Researcher: The target is a helix-turn-helix transcriptional regulator from Amycolatopsis.

Target sequence: MPSTPRAANRAPRLRQPISAPTGDDEHLTIKEVCAVLKIARSTFSDWRDRGEAPPCTRLPNNQIRVSRLALNNWLASRLEAA

Starting minibinder: QITLSPYFSPRLQRKALRAYRRNRRRFERLLPLNSRNLRRISRALSRALEEYADHDSDAEIEDAVRRAVRRVARAA

Here is the predicted structure of the unmutated complex.
């Protein structure tokens, strides 16, 4: 049964994919967010003006980033009723 | 005179101000560049640049500057 530790084949134990689960959050630029959502920058800017955009983080240099986790949660919150 | 938020990196500020100056003749055709409109443009540029990164290309920054001024002109 190789699944339990999978060790022999996986020496790994940690073997388990040495890649950790994606616990680290990635911060996206607005250009990257627009690419993910397939929208124009002007569309995202309009959403921010109306308070309808995903939550944003302002850096000390006044530039805006969006946490990948926050973006995903925001998308989930906008699912239409099933 | 166009004034950007001082919190932006000096590099981003210089890029945006150069783009503004290169396009000044175009902007003069869109709206009078009087003190009131220059203040409106300054706010619009600062707000637009929040959405950019220092690594964005000169062309992207120039497009942002042109868009911001056009928004001010349409609101006039």
């Amino acid at each position: 049964m190789p699944s339990t530790p999978r060790a022999a084949n996986r020496a790994p134990r940690l073997r388990q994919p040495i890649s950790a689960p994606t616990g680290d959050d990635e911060h996206l630029t607005i250009k990257e967010v627009c690419a993910v959502l397939k929208i124009a920058r002007s569309t995202f800017s309009d959403w921010r003006d109306r308070g309808e955009a995903p939550p944003c983080t302002r850096l000390p240099n006044n530039q805006i980033r969006v946490s990948r986790l926050a973006l995903n949660n925001w998308l989930a919150s906008r699912l239409e009723a099933a | 005179q166009i004034t950007l938020s001082p919190y932006f990196s000096p590099r981003l500020q210089r890029k945006a101000l150069r783009a503004y100056r290169r396009n000044r003749r175009r902007f003069e055709r869109l709206l009078p560049l009087n003190s009131r409109n220059l203040r409106r443009i300054s706010r619009a540029l600062s707000r637009a640049l929040e959405e950019y990164a220092d690594h964005d290309s000169d062309a992207e920054i120039e497009d942002a500057v042109r868009r911001a001024v056009r928004r001010v002109a349409r609101a006039a």

Modeller: All structures and changes in binding here are computed predictions, not laboratory measurements.

Researcher: What does the first mutation, R67Q in the binder's third helix, do?

Modeller: It is predicted to boost binding greatly, and this design becomes the template for further mutations. Arg67 rests against the target's Ser42, whereas Gln67 has no stable partner. Elsewhere, binder Arg47 gains hydrogen bonds to target Ser45, and binder Phe8 meets target Gln63, so the benefit may be indirect.

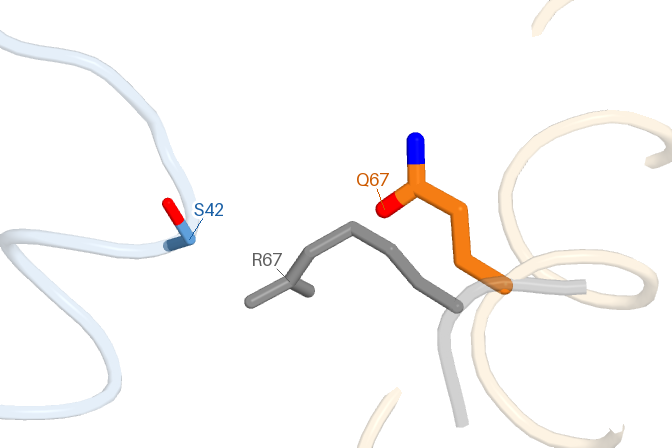
R67Q beside target Ser42, with the old side chain gray, the new one orange and target residues blue. In every panel, a dashed line is a polar contact in that particular model; the discussion ignores those that don't recur across predictions.

Researcher: What about S5R and Y7V in the binder's opening loop, with R47D and E50N in helix 2?

Modeller: That design is far less likely to bind, by the model, and has no reliable placement. In the template, Ser5 and Tyr7 lie by target Asn62, Arg47 pairs with target Asp49, and Glu50 with target Arg48 and Arg58. Disrupting those charge pairs is a plausible cause, but no mutation is isolated.

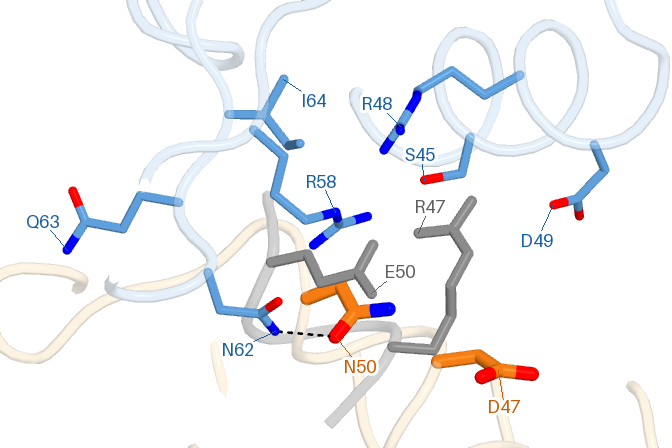
E50N and R47D with target Ser45, Arg48, Asp49 and Arg58.

Researcher: And E51R alone, in helix 2?

Modeller: The calculation strongly disfavors it. Binder Glu51 sits against the target's Ile30 and Ser45, forms a salt bridge with its Arg48, and hydrogen-bonds through the backbone to its Arg41. An arginine would probably be repelled here, and no dependable complex emerges.

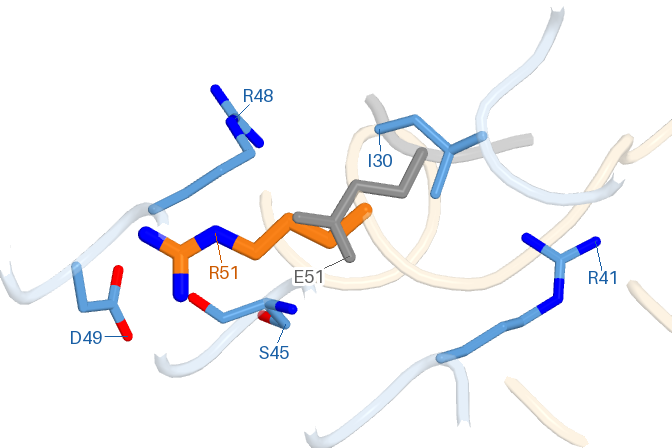
E51R laid onto the template's pose, near target Ile30, Arg41, Ser45 and Arg48.

Researcher: How does R71K, in helix 3, fare?

Modeller: It is predicted to bind better and joins the template. Arg71 only grazes target Ser42 at this stage, while Lys71 makes a salt bridge with target Asp49. The charge is unchanged, so lysine's shorter reach or compact tip may suit the spot better.

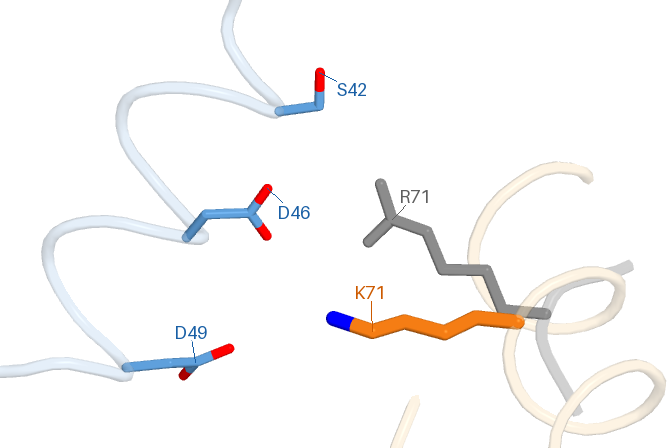
R71K with target Ser42, Asp46 and Asp49.

Researcher: What happens with Q67R, restoring the original residue?

Modeller: Binding is predicted to diminish, so Gln67 stays. The arginine merely brushes target Arg41, and binder Arg47 loses its hydrogen bonds to target Ser45. That mirrors the first round and again suggests an indirect effect.

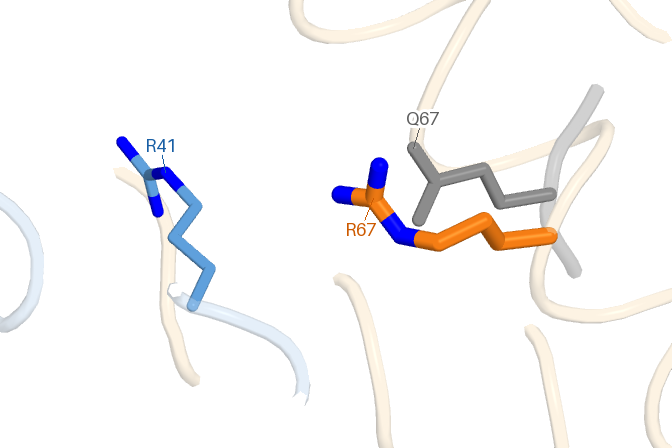
Q67R beside target Arg41.

Researcher: The next round pairs E50Q with E51A. What follows?

Modeller: Much worse predicted binding, with no trustworthy pose. Both template glutamates pair with target Arg48, and Glu50 also reaches target Arg58. Neutralizing them presumably leaves this positive patch poorly compensated, and alanine offers target Ile30 less surface.

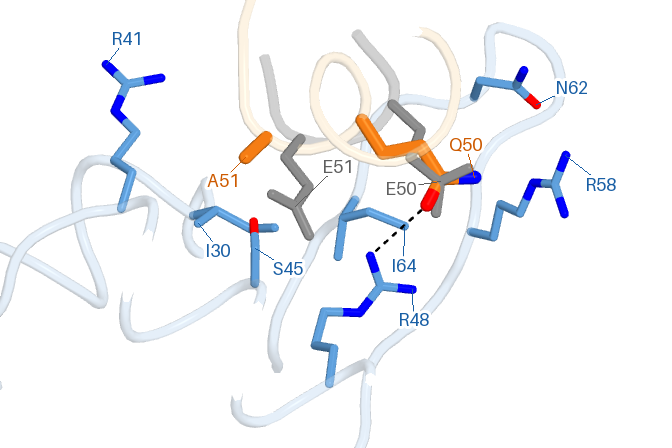
E50Q and E51A with target Ile30, Arg41, Ser45, Arg48 and Arg58.

Researcher: And Y7L, E51N, H55Y and E60K together?

Modeller: They are heavily disfavored by the calculation, which cannot settle on a complex. In the template, Tyr7 touches target Asn62 and loop residue His55 has no lasting contact. The likelier culprits are the loss of Glu51's charge and the reversal at Glu60, which reaches from helix 3 to target Lys31 and Arg41.

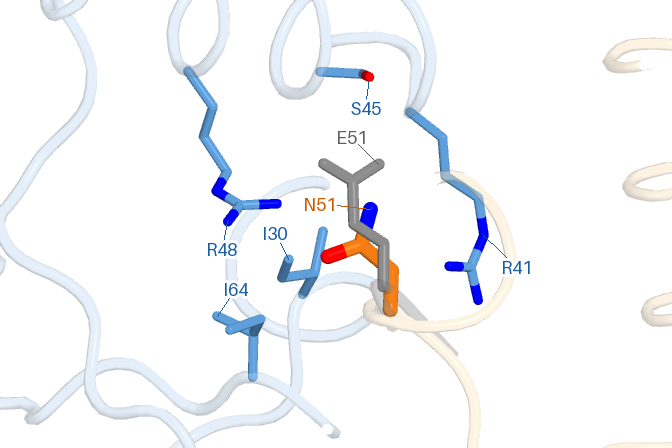
E51N laid onto the template's pose, near target Ile30, Arg41, Ser45 and Arg48.

Researcher: What does E50Q do by itself?

Modeller: By the model, the design becomes far less likely to bind, and its placement is uncertain. Binder Glu50 bridges target Arg48 and Arg58 while its backbone hydrogen-bonds to that of target Ile64. Glutamine is similar in size but neutral, so this template appears to depend on the charge.

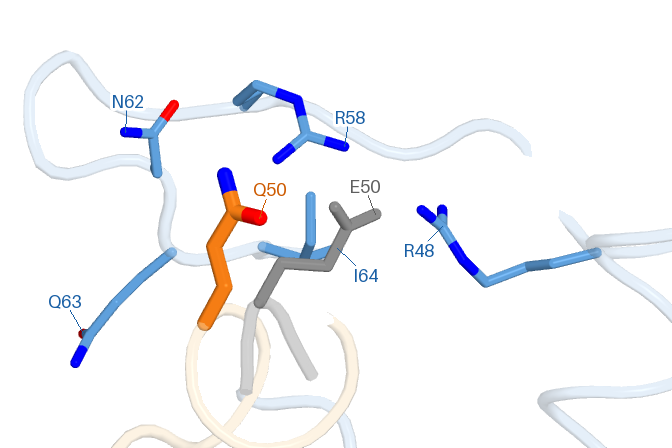
E50Q with target Arg48, Arg58 and Ile64.

Researcher: How about Y7R in the opening loop, with S46E in helix 2?

Modeller: The pair is predicted to diminish binding sharply and is dropped. Arg7 lies against target Asn62 as tyrosine does, and neither residue at position 46 holds a contact. Binder Asp56 gains a salt bridge to target Lys31, but binder Phe8 and Asp54 lose contacts with target Gln63, and binder Arg47 loses a hydrogen bond to target Ser45. These shifts don't clearly explain so large a fall.

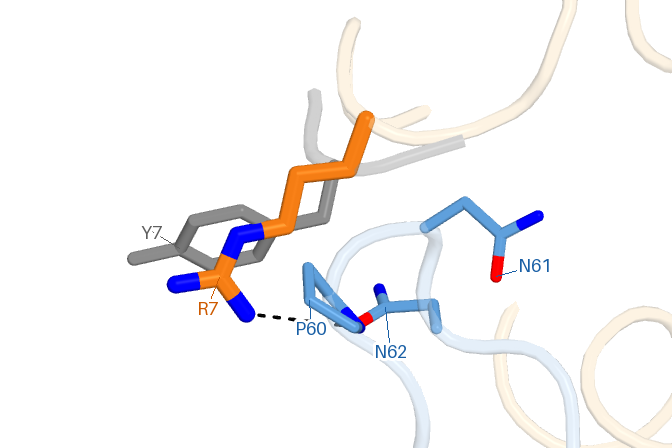
Y7R with target Pro60, Asn61 and Asn62.

Researcher: What about E50Q with A53G, in the loop after helix 2?

Modeller: This is favored by the calculation, and both mutations enter the template. Gln50 replaces the salt bridges with a hydrogen bond to target Arg48 and packing against target Arg58, keeping the backbone link to target Ile64. Ala53 skims the target's Thr29, Gln63 and Arg65, and Gly53 only Gln63. Binder Glu51 gains contact with target Phe44, and binder Lys71 takes over from Arg47 in bonding to target Ser45.

Since E50Q alone is strongly disfavored on the same template, glycine makes the difference, perhaps by letting the loop relax into another fit.

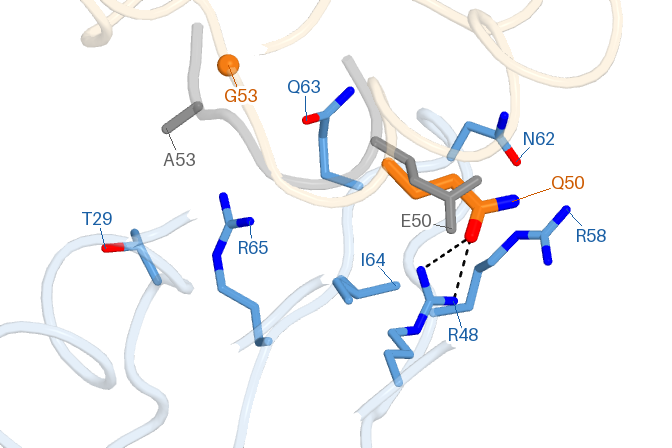
E50Q and A53G with target Thr29, Arg48, Arg58, Gln63, Ile64 and Arg65.

Researcher: And R47F, in helix 2?

Modeller: It is predicted to bind far worse, with no convincing arrangement on the target. Binder Arg47 forms a salt bridge with target Asp49, despite the like charge of target Arg48 nearby. Phenylalanine removes both attraction and repulsion, and probably suits this charged surface poorly.

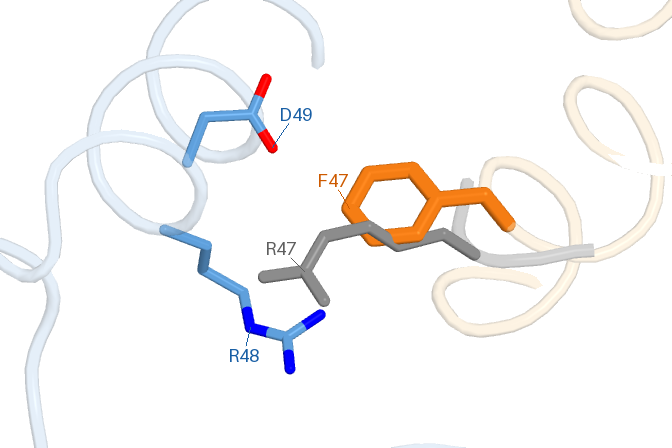
R47F with target Arg48 and Asp49.

Researcher: What comes of combining Y7A, N34T, S46N and Q67R?

Modeller: The design is more likely to bind, by the model, so all four are kept. Ala7 still meets target Asn61 and Asn62, suggesting the ring is dispensable. The binder's Thr34, in a loop, and Asn46 make no persistent contact. Arg67 stays against target Ser42 but lacks Gln67's hydrogen bonds to that residue's backbone and to target Asp46, and binder Lys71 loses a salt bridge to Asp46. The contacts don't explain the gain, and no single mutation can take credit.

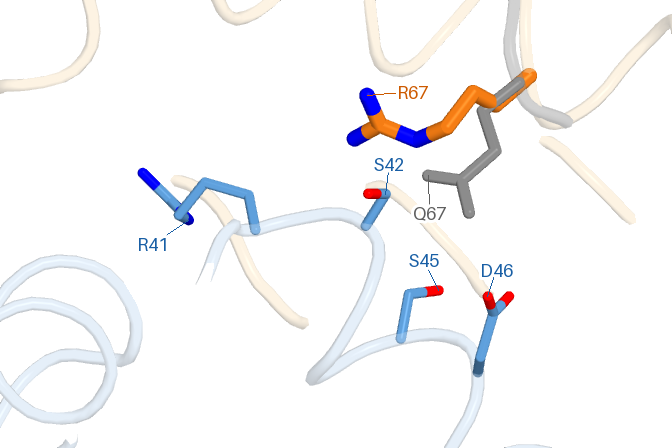
Q67R with target Arg41, Ser42, Ser45 and Asp46.

Researcher: How do Q50M, Y52D, D56P and E60D fare?

Modeller: The calculation strongly disfavors them and leaves the pose unresolved. The template's loop residues Tyr52 and Asp56 join Glu60 around target Arg41. Removing the ring, replacing an acid with proline and shortening another acid may dismantle that cluster, while methionine lacks the amide that bonds to target Arg48.

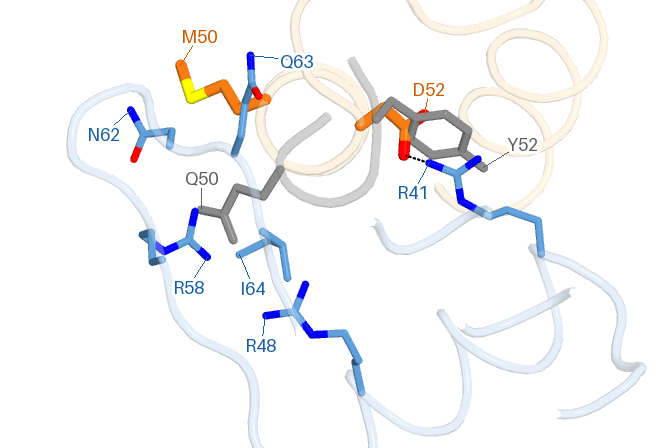
Q50M and Y52D with target Arg41, Arg48, Arg58 and Gln63.

Researcher: And Q50L, Y52K, E60T and R67Y?

Modeller: Predicted binding is much worse, with no reliable complex. Leucine cannot reproduce Gln50's hydrogen bond to target Arg48, and tyrosine replaces the arginine lying on target Ser42. Lys52 adds positive charge near target Arg41 just as Thr60 removes an acid there. Any of these could contribute.

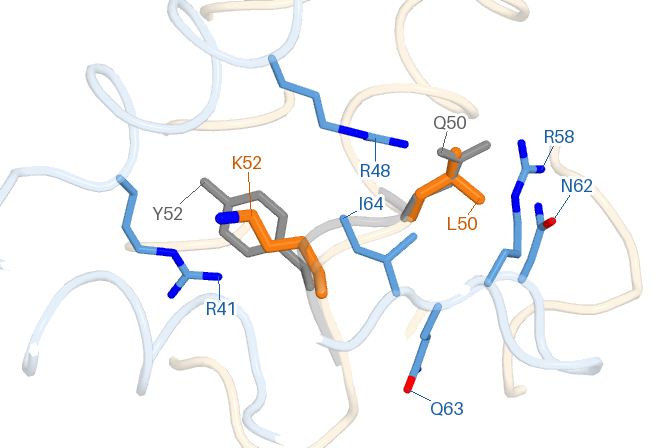
Q50L and Y52K laid onto the template's pose, near target Arg41, Arg48, Arg58 and Gln63.

Researcher: What about Q50R with D56K?

Modeller: The model makes this design far less likely to bind and cannot place it with confidence. Binder Gln50 faces target Arg48 and Arg58, and binder Asp56 pairs with target Arg41. Both replacements would point positive charge at arginines, so repulsion is a reasonable explanation.

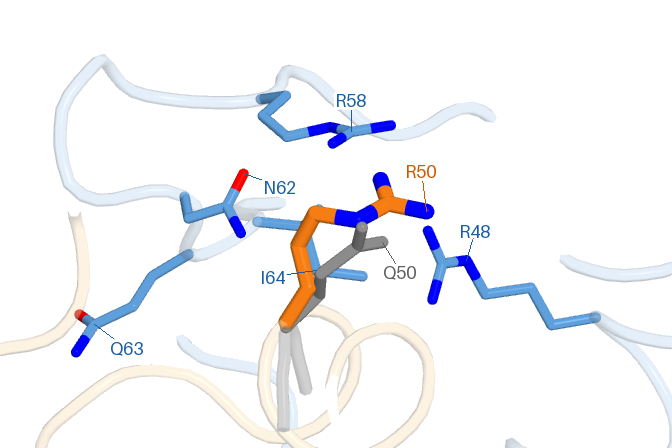
Q50R laid onto the template's pose, near target Arg48, Arg58 and Ile64.

Researcher: And D56A alone?

Modeller: It is predicted to diminish binding greatly, leaving no clear pose. Alanine cannot form Asp56's salt bridge with target Arg41. Binder Glu60 is still present but apparently cannot compensate, although the aspartate might also help shape its loop.

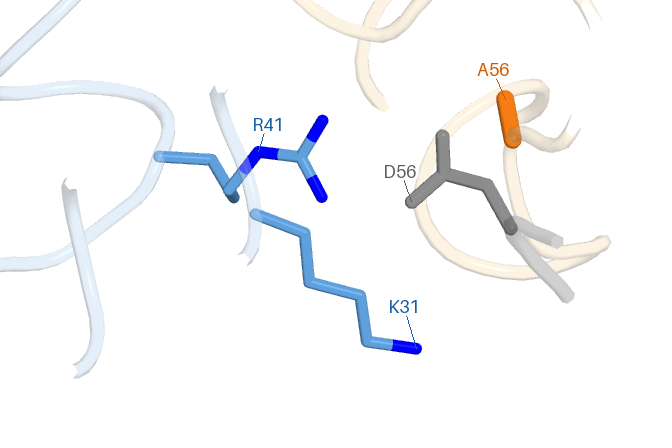
D56A laid onto the template's pose, near target Lys31 and Arg41.

Researcher: Which design is best overall?

Modeller: The template from round twelve, which has a confidently modelled interface and is predicted to bind far better than the start. It carries Y7A, N34T, S46N, E50Q, A53G and R71K, with position 67 back to arginine.

Final sequence: QITLSPAFSPRLQRKALRAYRRNRRRFERLLPLTSRNLRRISRALNRALQEYGDHDSDAEIEDAVRRAVRKVARAA

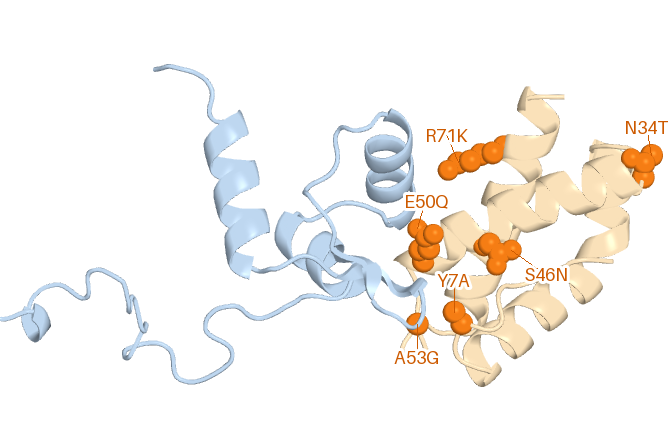
The final complex, with the target pale blue, the binder pale orange and side chains that differ from the start as orange spheres.

Researcher: So what does this target want from a binder?

Modeller: The predictions favor acids facing its basic residues: binder Glu51 at target Arg48, Asp56 at target Arg41, and Glu60 at target Lys31 and Arg41, though Glu60 is never changed alone. The target's Asp49 is best met by positive side chains, the binder's Arg47 and Lys71.

At binder position 50, whose backbone pairs with target Ile64, they favor a polar partner for target Arg48: glutamate, or glutamine when accompanied by Gly53. Binder Tyr52 packs against target Arg41, and Phe8 against target Asn62, while position 7 can be as small as alanine and the preference at 67 seems to depend on context.

The predictions argue against stripping the acid from binder position 51 or 56, putting phenylalanine at 47, or aiming positive charge at the target's arginines from positions 50 to 60.